# A minibinder against a Heligmosomoides polygyrus Hydrolase_4 domain-containing protein

The surface this binder covers is a patch of helices and loops on the Hydrolase_4 domain-containing protein of Heligmosomoides polygyrus, where phenylalanines and leucines lie alongside charged arginines and glutamates. The binder is a helical miniprotein of 89 residues. All structures here are predicted, and every binding outcome is computed from them rather than measured.

Target sequence: MLGYSLGTAVASDLAASAPDGLTGVVLVAPFTSGLRLFREQPTLEKSSRIDRFTTIDKVKHIKVPLLVCHGCRDEAIPYEHGTEIEKKALRPVQAFLLPEADHMSIFNGKYLQPFQRIRL

Starting binder sequence: SKPAMNSLIAEFRVMLGKGTPAEKPLFRESIDLLRRIKRRPGFANVAGYVIHTQFDKLLEIKVAMRRGRSAKPILRDAIRILRKVLAQV

Predicted starting complex, target first:
């Protein structure tokens, strides 16, 4: 299963339900939660009651390997969201932090090789 | 879903608080349109589209503000999309 940007919240919700046949999850440019992202609080410990897209609360329930991929130049979603998700995940694989990638260029064809190395 | 729309509205309110005086009216209009769409009987059919497109607009606004650029063009485009959706639901 693979999610990108807002799609990572959908992917993490689905993966936390442990669907049959799931063997791994890839989250590309994830964020810890909707309100954390826009409040610039990527590592805030508790979710607000009105918060949604709370990937940070779901990844501790994902029982398959979870890979975070994040561009270090991502201005839209700072890469600290990705590293916090990796830190809180139940079964993390070492994150792919791409020094020259931003929010859009991480899906550039030249970065497809990191995804090919993940046998999920 | 209505909870996800409520979060999106809260995210718009965070960015409203960061807006310039010229940007604030456009943020308020966006929030009003989001609330009106949420109340429509057809909301369920458009919820995913609205949440996805407007989340992307908020990301663009966040980057524009970080670069010292006006969010007004992005907000006008967001409003155009929301008005079109409201007319159809």
């Amino acid at each position: 299963m693979l999610g990108y940007s807002l799609g990572t919240a959908v992917a993490s919700d689905l993966a936390a339900s442990a669907p049959d046949g799931l063997t791994g999850v890839v989250l590309v440019a994830p964020f810890t939660s909707g309100l954390r992202l826009f409040r610039e609080q990527p590592t805030l410990e508790k979710s607000s009651r009105i918060d949604r897209f709370t990937t940070i609360d779901k990844v501790k329930h994902i029982k398959v390997p979870l890979l975070v991929c994040h561009g270090c130049r991502d201005e839209a979603i700072p890469y600290e969201h990705g590293t916090e998700i990796e830190k809180k995940a139940l079964r993390p694989v070492q994150a792919f932090l791409l020094p020259e990638a931003d929010h859009m260029s991480i899906f550039n064809g030249k970065y497809l090789q990191p995804f090919q190395r993940i046998r999920l | 879903s209505k909870p996800a729309m409520n979060s999106l509205i809260a995210e718009f309110r965070v960015m409203l608080g960061k807006g310039t005086p010229a940007e604030k009216p456009l943020f308020r209009e966006s929030i009003d349109l989001l609330r009106r769409i949420k109340r429509r009987p057809g909301f369920a059919n458009v919820a995913g589209y609205v949440i996805h497109t407007q989340f992307d607009k908020l990301l663009e606004i966040k980057v524009a503000m970080r670069r010292g650029r006006s969010a007004k063009p992005i907000l006008r485009d967001a409003i155009r999309i929301l008005r079109k959706v409201l007319a159809q639901v």

At the start, binder helix 1 lies against target Gly34, Phe38, Arg39, Arg52 and Phe53. Helix 3 also meets target Phe38, along with Leu6, Phe31, Leu37, Glu40 and the loop from Glu75 to Ile77. Each step makes its replacements in the parent sequence, meaning the best design up to that point.

## Step 1: S7H/V14M

In binder helix 1, Ser7 rests against target Arg52, and Val14 against target Phe38 and Arg39. The predicted effect of S7H/V14M on binding is detrimental, and the parent sequence stays.

His7 adds target Gly34 and Phe53, but Met14 keeps only Arg39. Binder Lys18 loses its hydrogen bond to the target backbone, and binder Lys62 its salt bridge to target Glu40. The larger side chains may shift the binder enough to disturb these links.

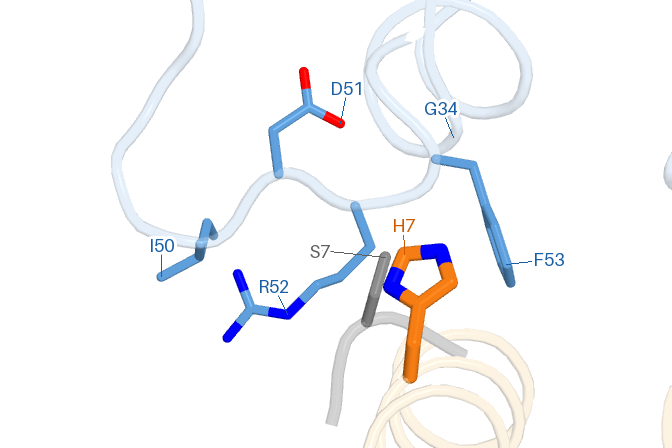
S7H, with the old side chain in gray, the new one in orange, and target residues including Gly34, Arg52 and Phe53 in blue. These views use one predicted model apiece and draw its polar contacts as dashes; the text goes by what most predictions agree on, which may be fewer bonds.

## Step 2: V14E/V63Q

Binder Val14 touches target Phe38 and Arg39, while Val63, in helix 3, touches target Glu75 and Ala76. When introduced into this binder, V14E/V63Q is predicted to impair binding severely, and it is dropped.

The variant cannot be placed reliably on the target, so its contacts are unknown. One possible cost is stripping water from polar groups at sites that held small nonpolar ones.

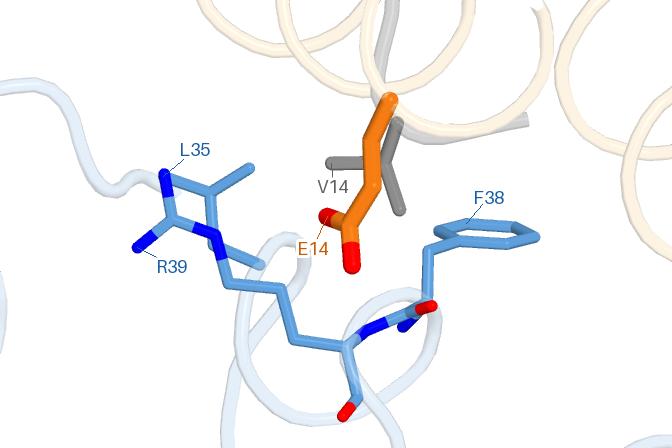
V14E, overlaid on the earlier design's pose, beside target Leu35, Phe38 and Arg39.

## Step 3: I51L

Ile51, in binder helix 3, only grazes target Leu6 and Phe53. As a result of I51L, predicted affinity decreases, so isoleucine stays.

Leu51 grazes just target Leu6. Binder Pro3 and Ala4 lose their contacts, while binder Ser7, Leu59 and Lys62 gain others. Moving the side-chain branch may alter how the helices sit, but the contacts do not clearly explain the loss.

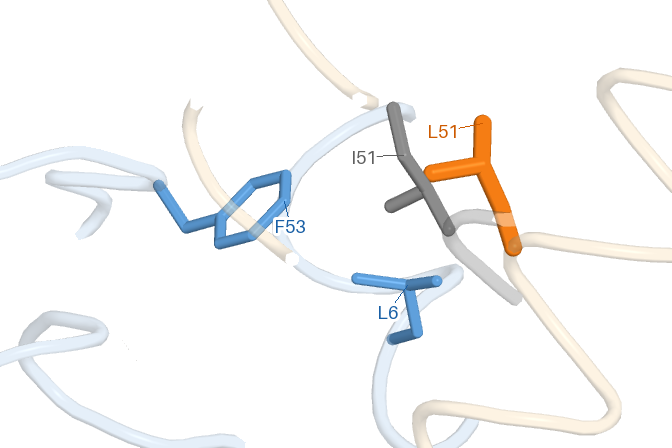
I51L with target Leu6 and Phe53.

## Step 4: H52I/K62N

In binder helix 3, His52 lies against target Leu6, and Lys62 leans on target Phe38 while forming a salt bridge with Glu40. Under H52I/K62N, modelled affinity for the target goes down, and neither replacement is kept.

Ile52 makes no lasting contact. Asn62 still touches target Phe38 but offers Glu40 a hydrogen bond in place of the charge pair. Binder Glu11 also ends up near target Asp51, a like charge. Any of these changes could contribute.

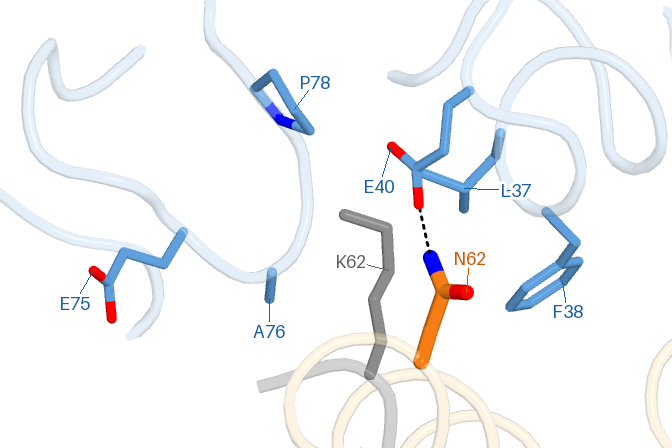
K62N with target residues including Leu37, Phe38 and Glu40.

## Step 5: E11L

Glu11, in binder helix 1, sits against target Gly34 and Phe38. What E11L does to predicted binding, relative to the parent sequence, is improve it, and the variant becomes the new parent.

Leu11 keeps both contacts and adds target Phe53. Binder Ser7 also reaches that ring, though binder Pro3 and Ala4 lose their packing and Val14 leaves target Arg39. Leucine probably suits the site because it covers aromatic surface without burying a charge.

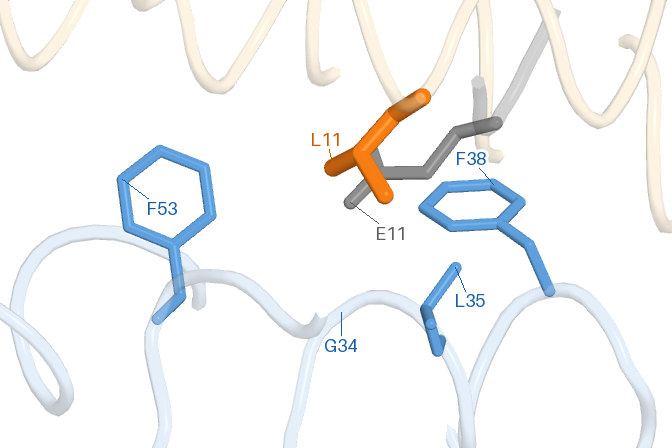
E11L among target Gly34, Leu35, Phe38 and Phe53.

## Step 6: L8W/R67K

Binder Leu8, in helix 1, brushes target Phe53, and Arg67, in helix 3, forms a salt bridge with target Glu75. The computed effect of L8W/R67K on binding is unfavorable, leaving the parent sequence unchanged.

Trp8 presses on target Phe53, Lys67 keeps the salt bridge, and binder Phe55 gains target Leu37. These contacts do not account for the decline, and neither replacement can be singled out.

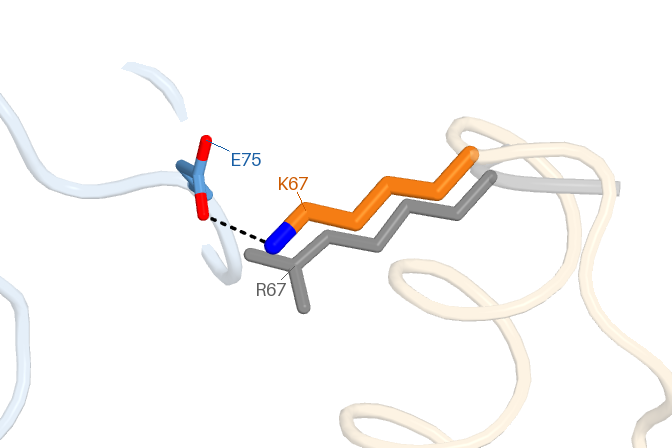
R67K beside target Glu75.

## Step 7: A4Y/M15Q

In binder helix 1, Ala4 now barely reaches target Phe53, and Met15 rests on target Phe38. When introduced together, A4Y/M15Q improves predicted binding, and both replacements are carried forward.

Tyr4 lies against target Val10 and Phe53 and hydrogen-bonds to target Asp13. Gln15 preserves the Phe38 contact. The gain could come from closer contact at position 4, from a more polar residue at 15, or from both.

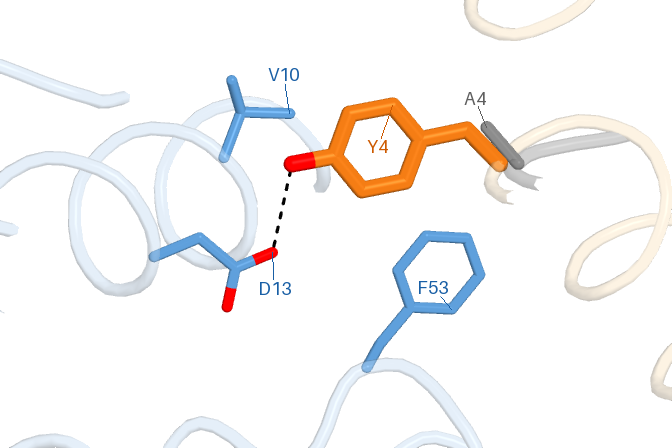
A4Y with target Val10, Asp13 and Phe53.

## Step 8: Q15I/R36K

Binder Gln15 touches target Phe38, whereas Arg36, in binder helix 2, has no persistent target contact. As a result of Q15I/R36K, expected affinity decreases, and the pair is discarded.

Ile15 still touches target Phe38 and Lys36 remains unengaged, so the contacts offer no explanation. A branched, nonpolar residue may suit position 15 less well, although an indirect effect from helix 2 is also possible.

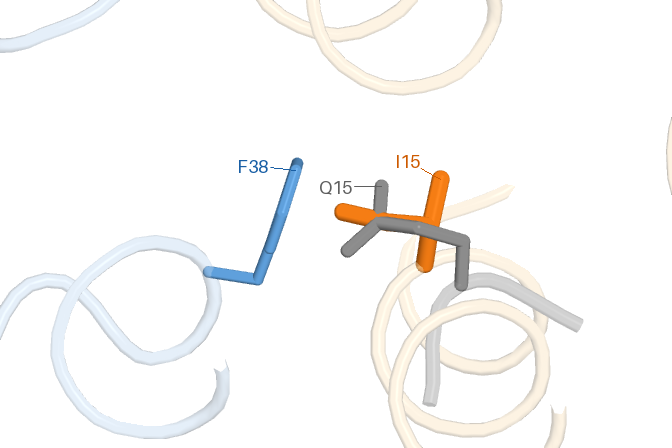
Q15I beside target Phe38.

## Step 9: Y4E/P73R

Binder Tyr4 engages target Val10, Asp13 and Phe53, while Pro73, in binder helix 4, has no regular partner on the target. Under Y4E/P73R, predicted affinity goes down, and the parent sequence stands.

Glu4 only skims target Val10 and Phe53 and lacks the hydrogen bond, while Arg73 gains no stable contact. A negative charge plausibly fits poorly beside nonpolar residues and target Asp13, though P73R may share responsibility.

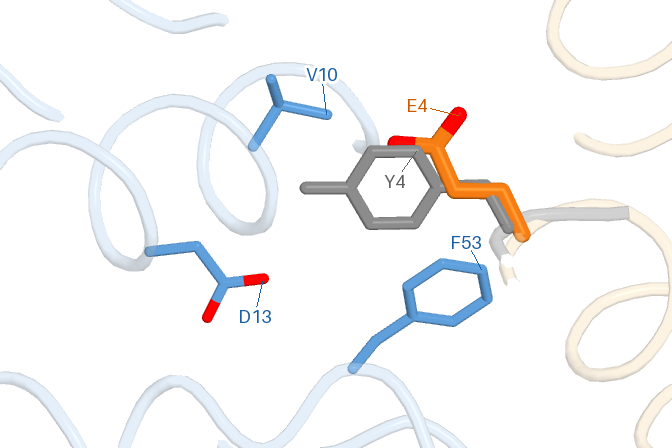
Y4E with target Val10, Asp13 and Phe53.

## Step 10: L58F/L59K

In binder helix 3, Leu58 contacts target Phe38, and Leu59 contacts target Ala76, Ile77 and His103. Relative to the parent sequence, the L58F/L59K variant sharply reduces predicted binding, so both leucines stay.

No dependable bound arrangement emerges. Lysine would bring a charge into a largely nonpolar site, and phenylalanine could crowd target Phe38, but both explanations are inferences from the parent's structure.

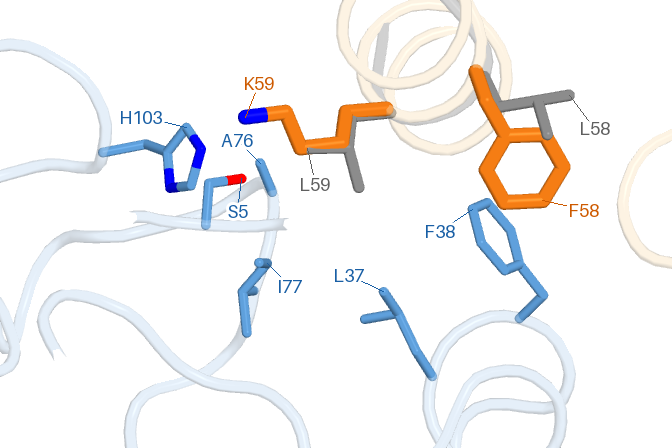
L58F/L59K, overlaid on the earlier design's pose, with target residues including Phe38, Ala76, Ile77 and His103.

## Step 11: F55L/K62H

In helix 3, binder Phe55 nestles against target Leu6, Phe31 and Phe38. Binder Lys62 now lies along target Leu37 and Phe38 and hydrogen-bonds to the Ala76 backbone. The predicted effect of F55L/K62H is strongly detrimental, and the variant is set aside.

Leu55 keeps target Leu6 and gains Phe53 but loses Phe31 and Phe38. His62 touches target Phe38 and Glu40 without the backbone bond, and binder His52 leaves target Leu6. Lost aromatic packing and lysine's lost reach may outweigh the additions, which include a hydrogen bond from binder Arg66 to the target Glu75 backbone.

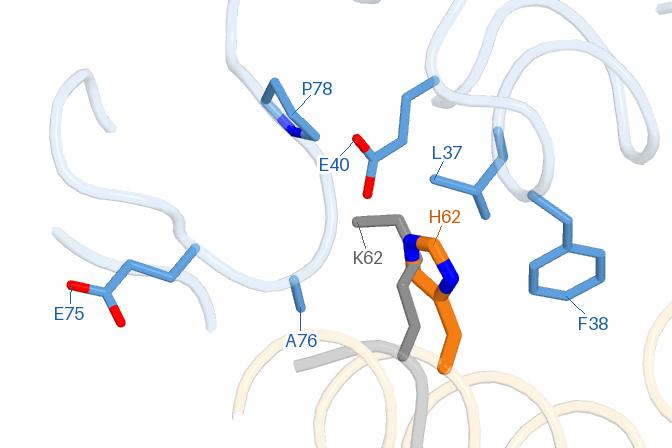
K62H with target residues including Leu37, Phe38, Glu40 and Ala76.

## Step 12: F55I/L58F

Binder Phe55 and Leu58 both bear on target Phe38, with Phe55 also reaching target Leu6 and Phe31. When introduced into this binder, F55I/L58F greatly impairs modelled binding and is not retained.

The binder's placement is too uncertain to assign contacts. Removing the ring at 55 and adding one at 58 have each accompanied an earlier large loss, suggesting that shape matters here as well as hydrophobicity. Neither change is isolated, however.

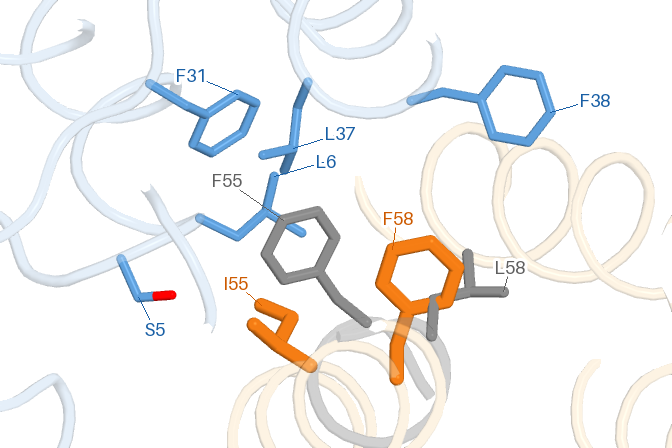
F55I/L58F with target residues including Leu6, Phe31, Leu37 and Phe38.

## Step 13: Y4N

Binder Tyr4 covers target Val10 and Phe53 and hydrogen-bonds to target Asp13. As a result of Y4N, predicted affinity roughly holds, and the parent sequence keeps tyrosine.

Asn4 retains only the contact with target Phe53. The tyrosine ring and its hydrogen bond therefore appear dispensable, and a neutral residue that reaches Phe53 may be enough.

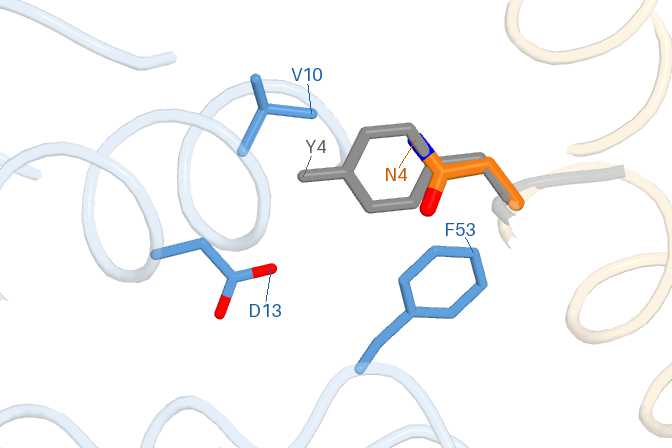
Y4N with target Val10, Asp13 and Phe53.

## Step 14: R13P/D77E

Neither binder Arg13, in helix 1, nor binder Asp77, in helix 4, consistently touches the target. Under R13P/D77E, computed affinity goes up, and the variant becomes the parent sequence.

The new residues also lack lasting contacts, but binder Phe55 and Leu59 both gain target Leu37. Proline tends to bend or disrupt a helix, so a change in the binder's shape is conceivable. The benefit seems indirect and cannot be assigned to either replacement.

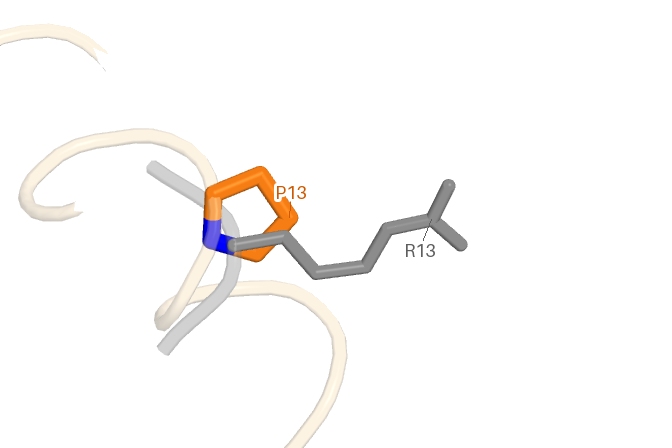
R13P, with no target residue near enough to be drawn.

## Step 15: L11F/R67H

Binder Leu11 now contacts target Gly34, Leu35, Phe38 and Phe53, and binder Arg67 pairs with target Glu75. The effect of L11F/R67H on predicted binding is detrimental, so the parent sequence stays.

Phe11 keeps those contacts and adds target Arg52, while His67 forms a hydrogen bond in place of the salt bridge. Histidine, shorter and mostly uncharged, is probably a weaker partner for glutamate, though extra bulk at 11 may also cost something.

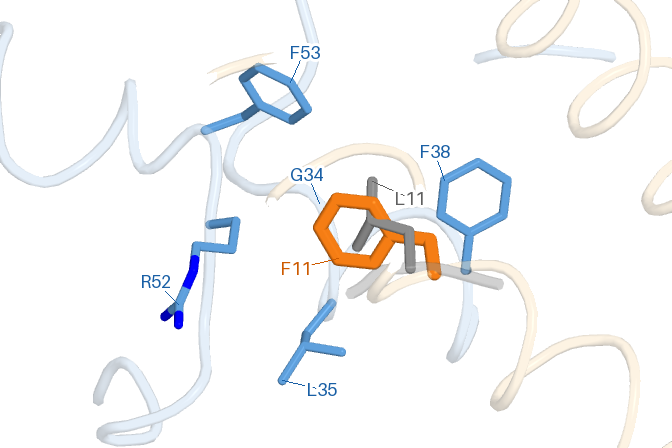
L11F among target Gly34, Leu35, Phe38, Arg52 and Phe53.

## Step 16: L8F

Binder Leu8 makes only glancing contact with target Phe53. What L8F does to predicted binding is essentially nothing, and leucine is kept.

Phe8 settles against target Phe53 and binder Leu59 gains target His103, but binder Leu11 loses target Leu35. The changes may offset one another, or packing at this edge may count for little.

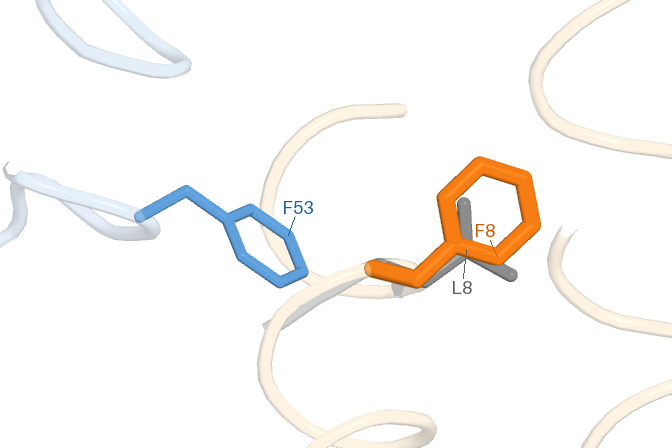
L8F beside target Phe53.

## Step 17: L8F/L59F

Binder Leu8 lies at the margin of target Phe53, while binder Leu59 fits against target Leu37, Phe38, Ala76 and Ile77. As a result of L8F/L59F, predicted affinity decreases steeply, and the pair is dropped.

Phe8 only brushes target Phe53, and Phe59 loses target Phe38. Binder Lys18 gives up its salt bridge to target Glu40 as binder Lys62 gains one. Because L8F alone is about neutral, L59F is the likely cause, perhaps because a rigid ring fits badly in leucine's space.

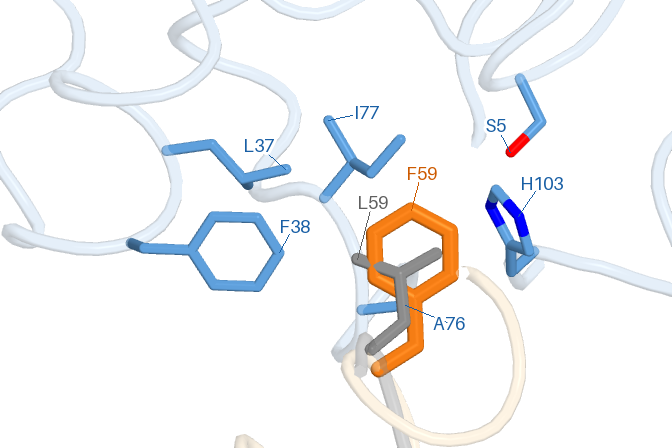
L59F with target residues including Leu37, Phe38, Ala76 and Ile77.

## The resulting design: A4Y/E11L/R13P/M15Q/D77E

The best design comes from step 14. It is predicted to bind far better than the start, with a confidently modelled interface.

Final binder sequence: SKPYMNSLIALFPVQLGKGTPAEKPLFRESIDLLRRIKRRPGFANVAGYVIHTQFDKLLEIKVAMRRGRSAKPILREAIRILRKVLAQV

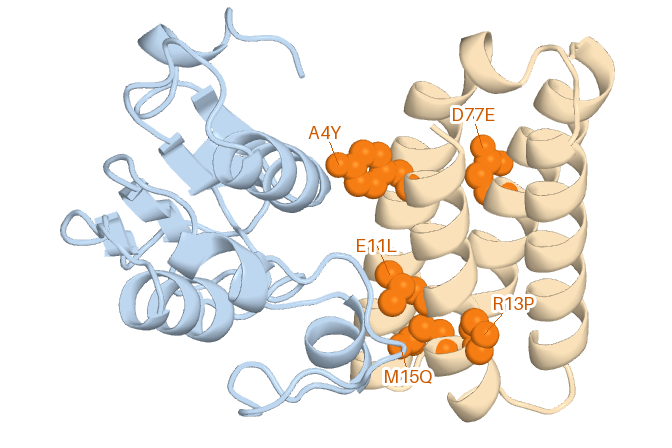
The final complex, with the target in pale blue, the binder in pale orange and side chains that differ from the start as orange spheres.

## What this target wants from a binder

The predictions favor well-fitted nonpolar side chains around target Phe38. Binder Leu11, the only improvement isolated by a single replacement, spans target Phe38 and Phe53, with binder Val14 and Gln15 alongside. On helix 3, the favored arrangement is an aromatic ring at 55 and leucines at 58 and 59. At position 4, tyrosine and asparagine serve about equally.

Around this core, the predictions favor long, positive side chains. Binder Lys18 and Arg66 pair with target Glu40, binder Arg67 pairs with target Glu75, and binder Lys62 hydrogen-bonds to the target Ala76 backbone.

The clearest things to avoid in the binder are glutamate at 11, phenylalanine at 59 and leucine at 51. Paired replacements also argue, less firmly, against charge at 59, acids at 4 or 14, an aliphatic residue at 55, a ring at 58, and shorter side chains at 62 or 67. Extra contact alone, as with a ring at position 8, does not ensure better predicted binding.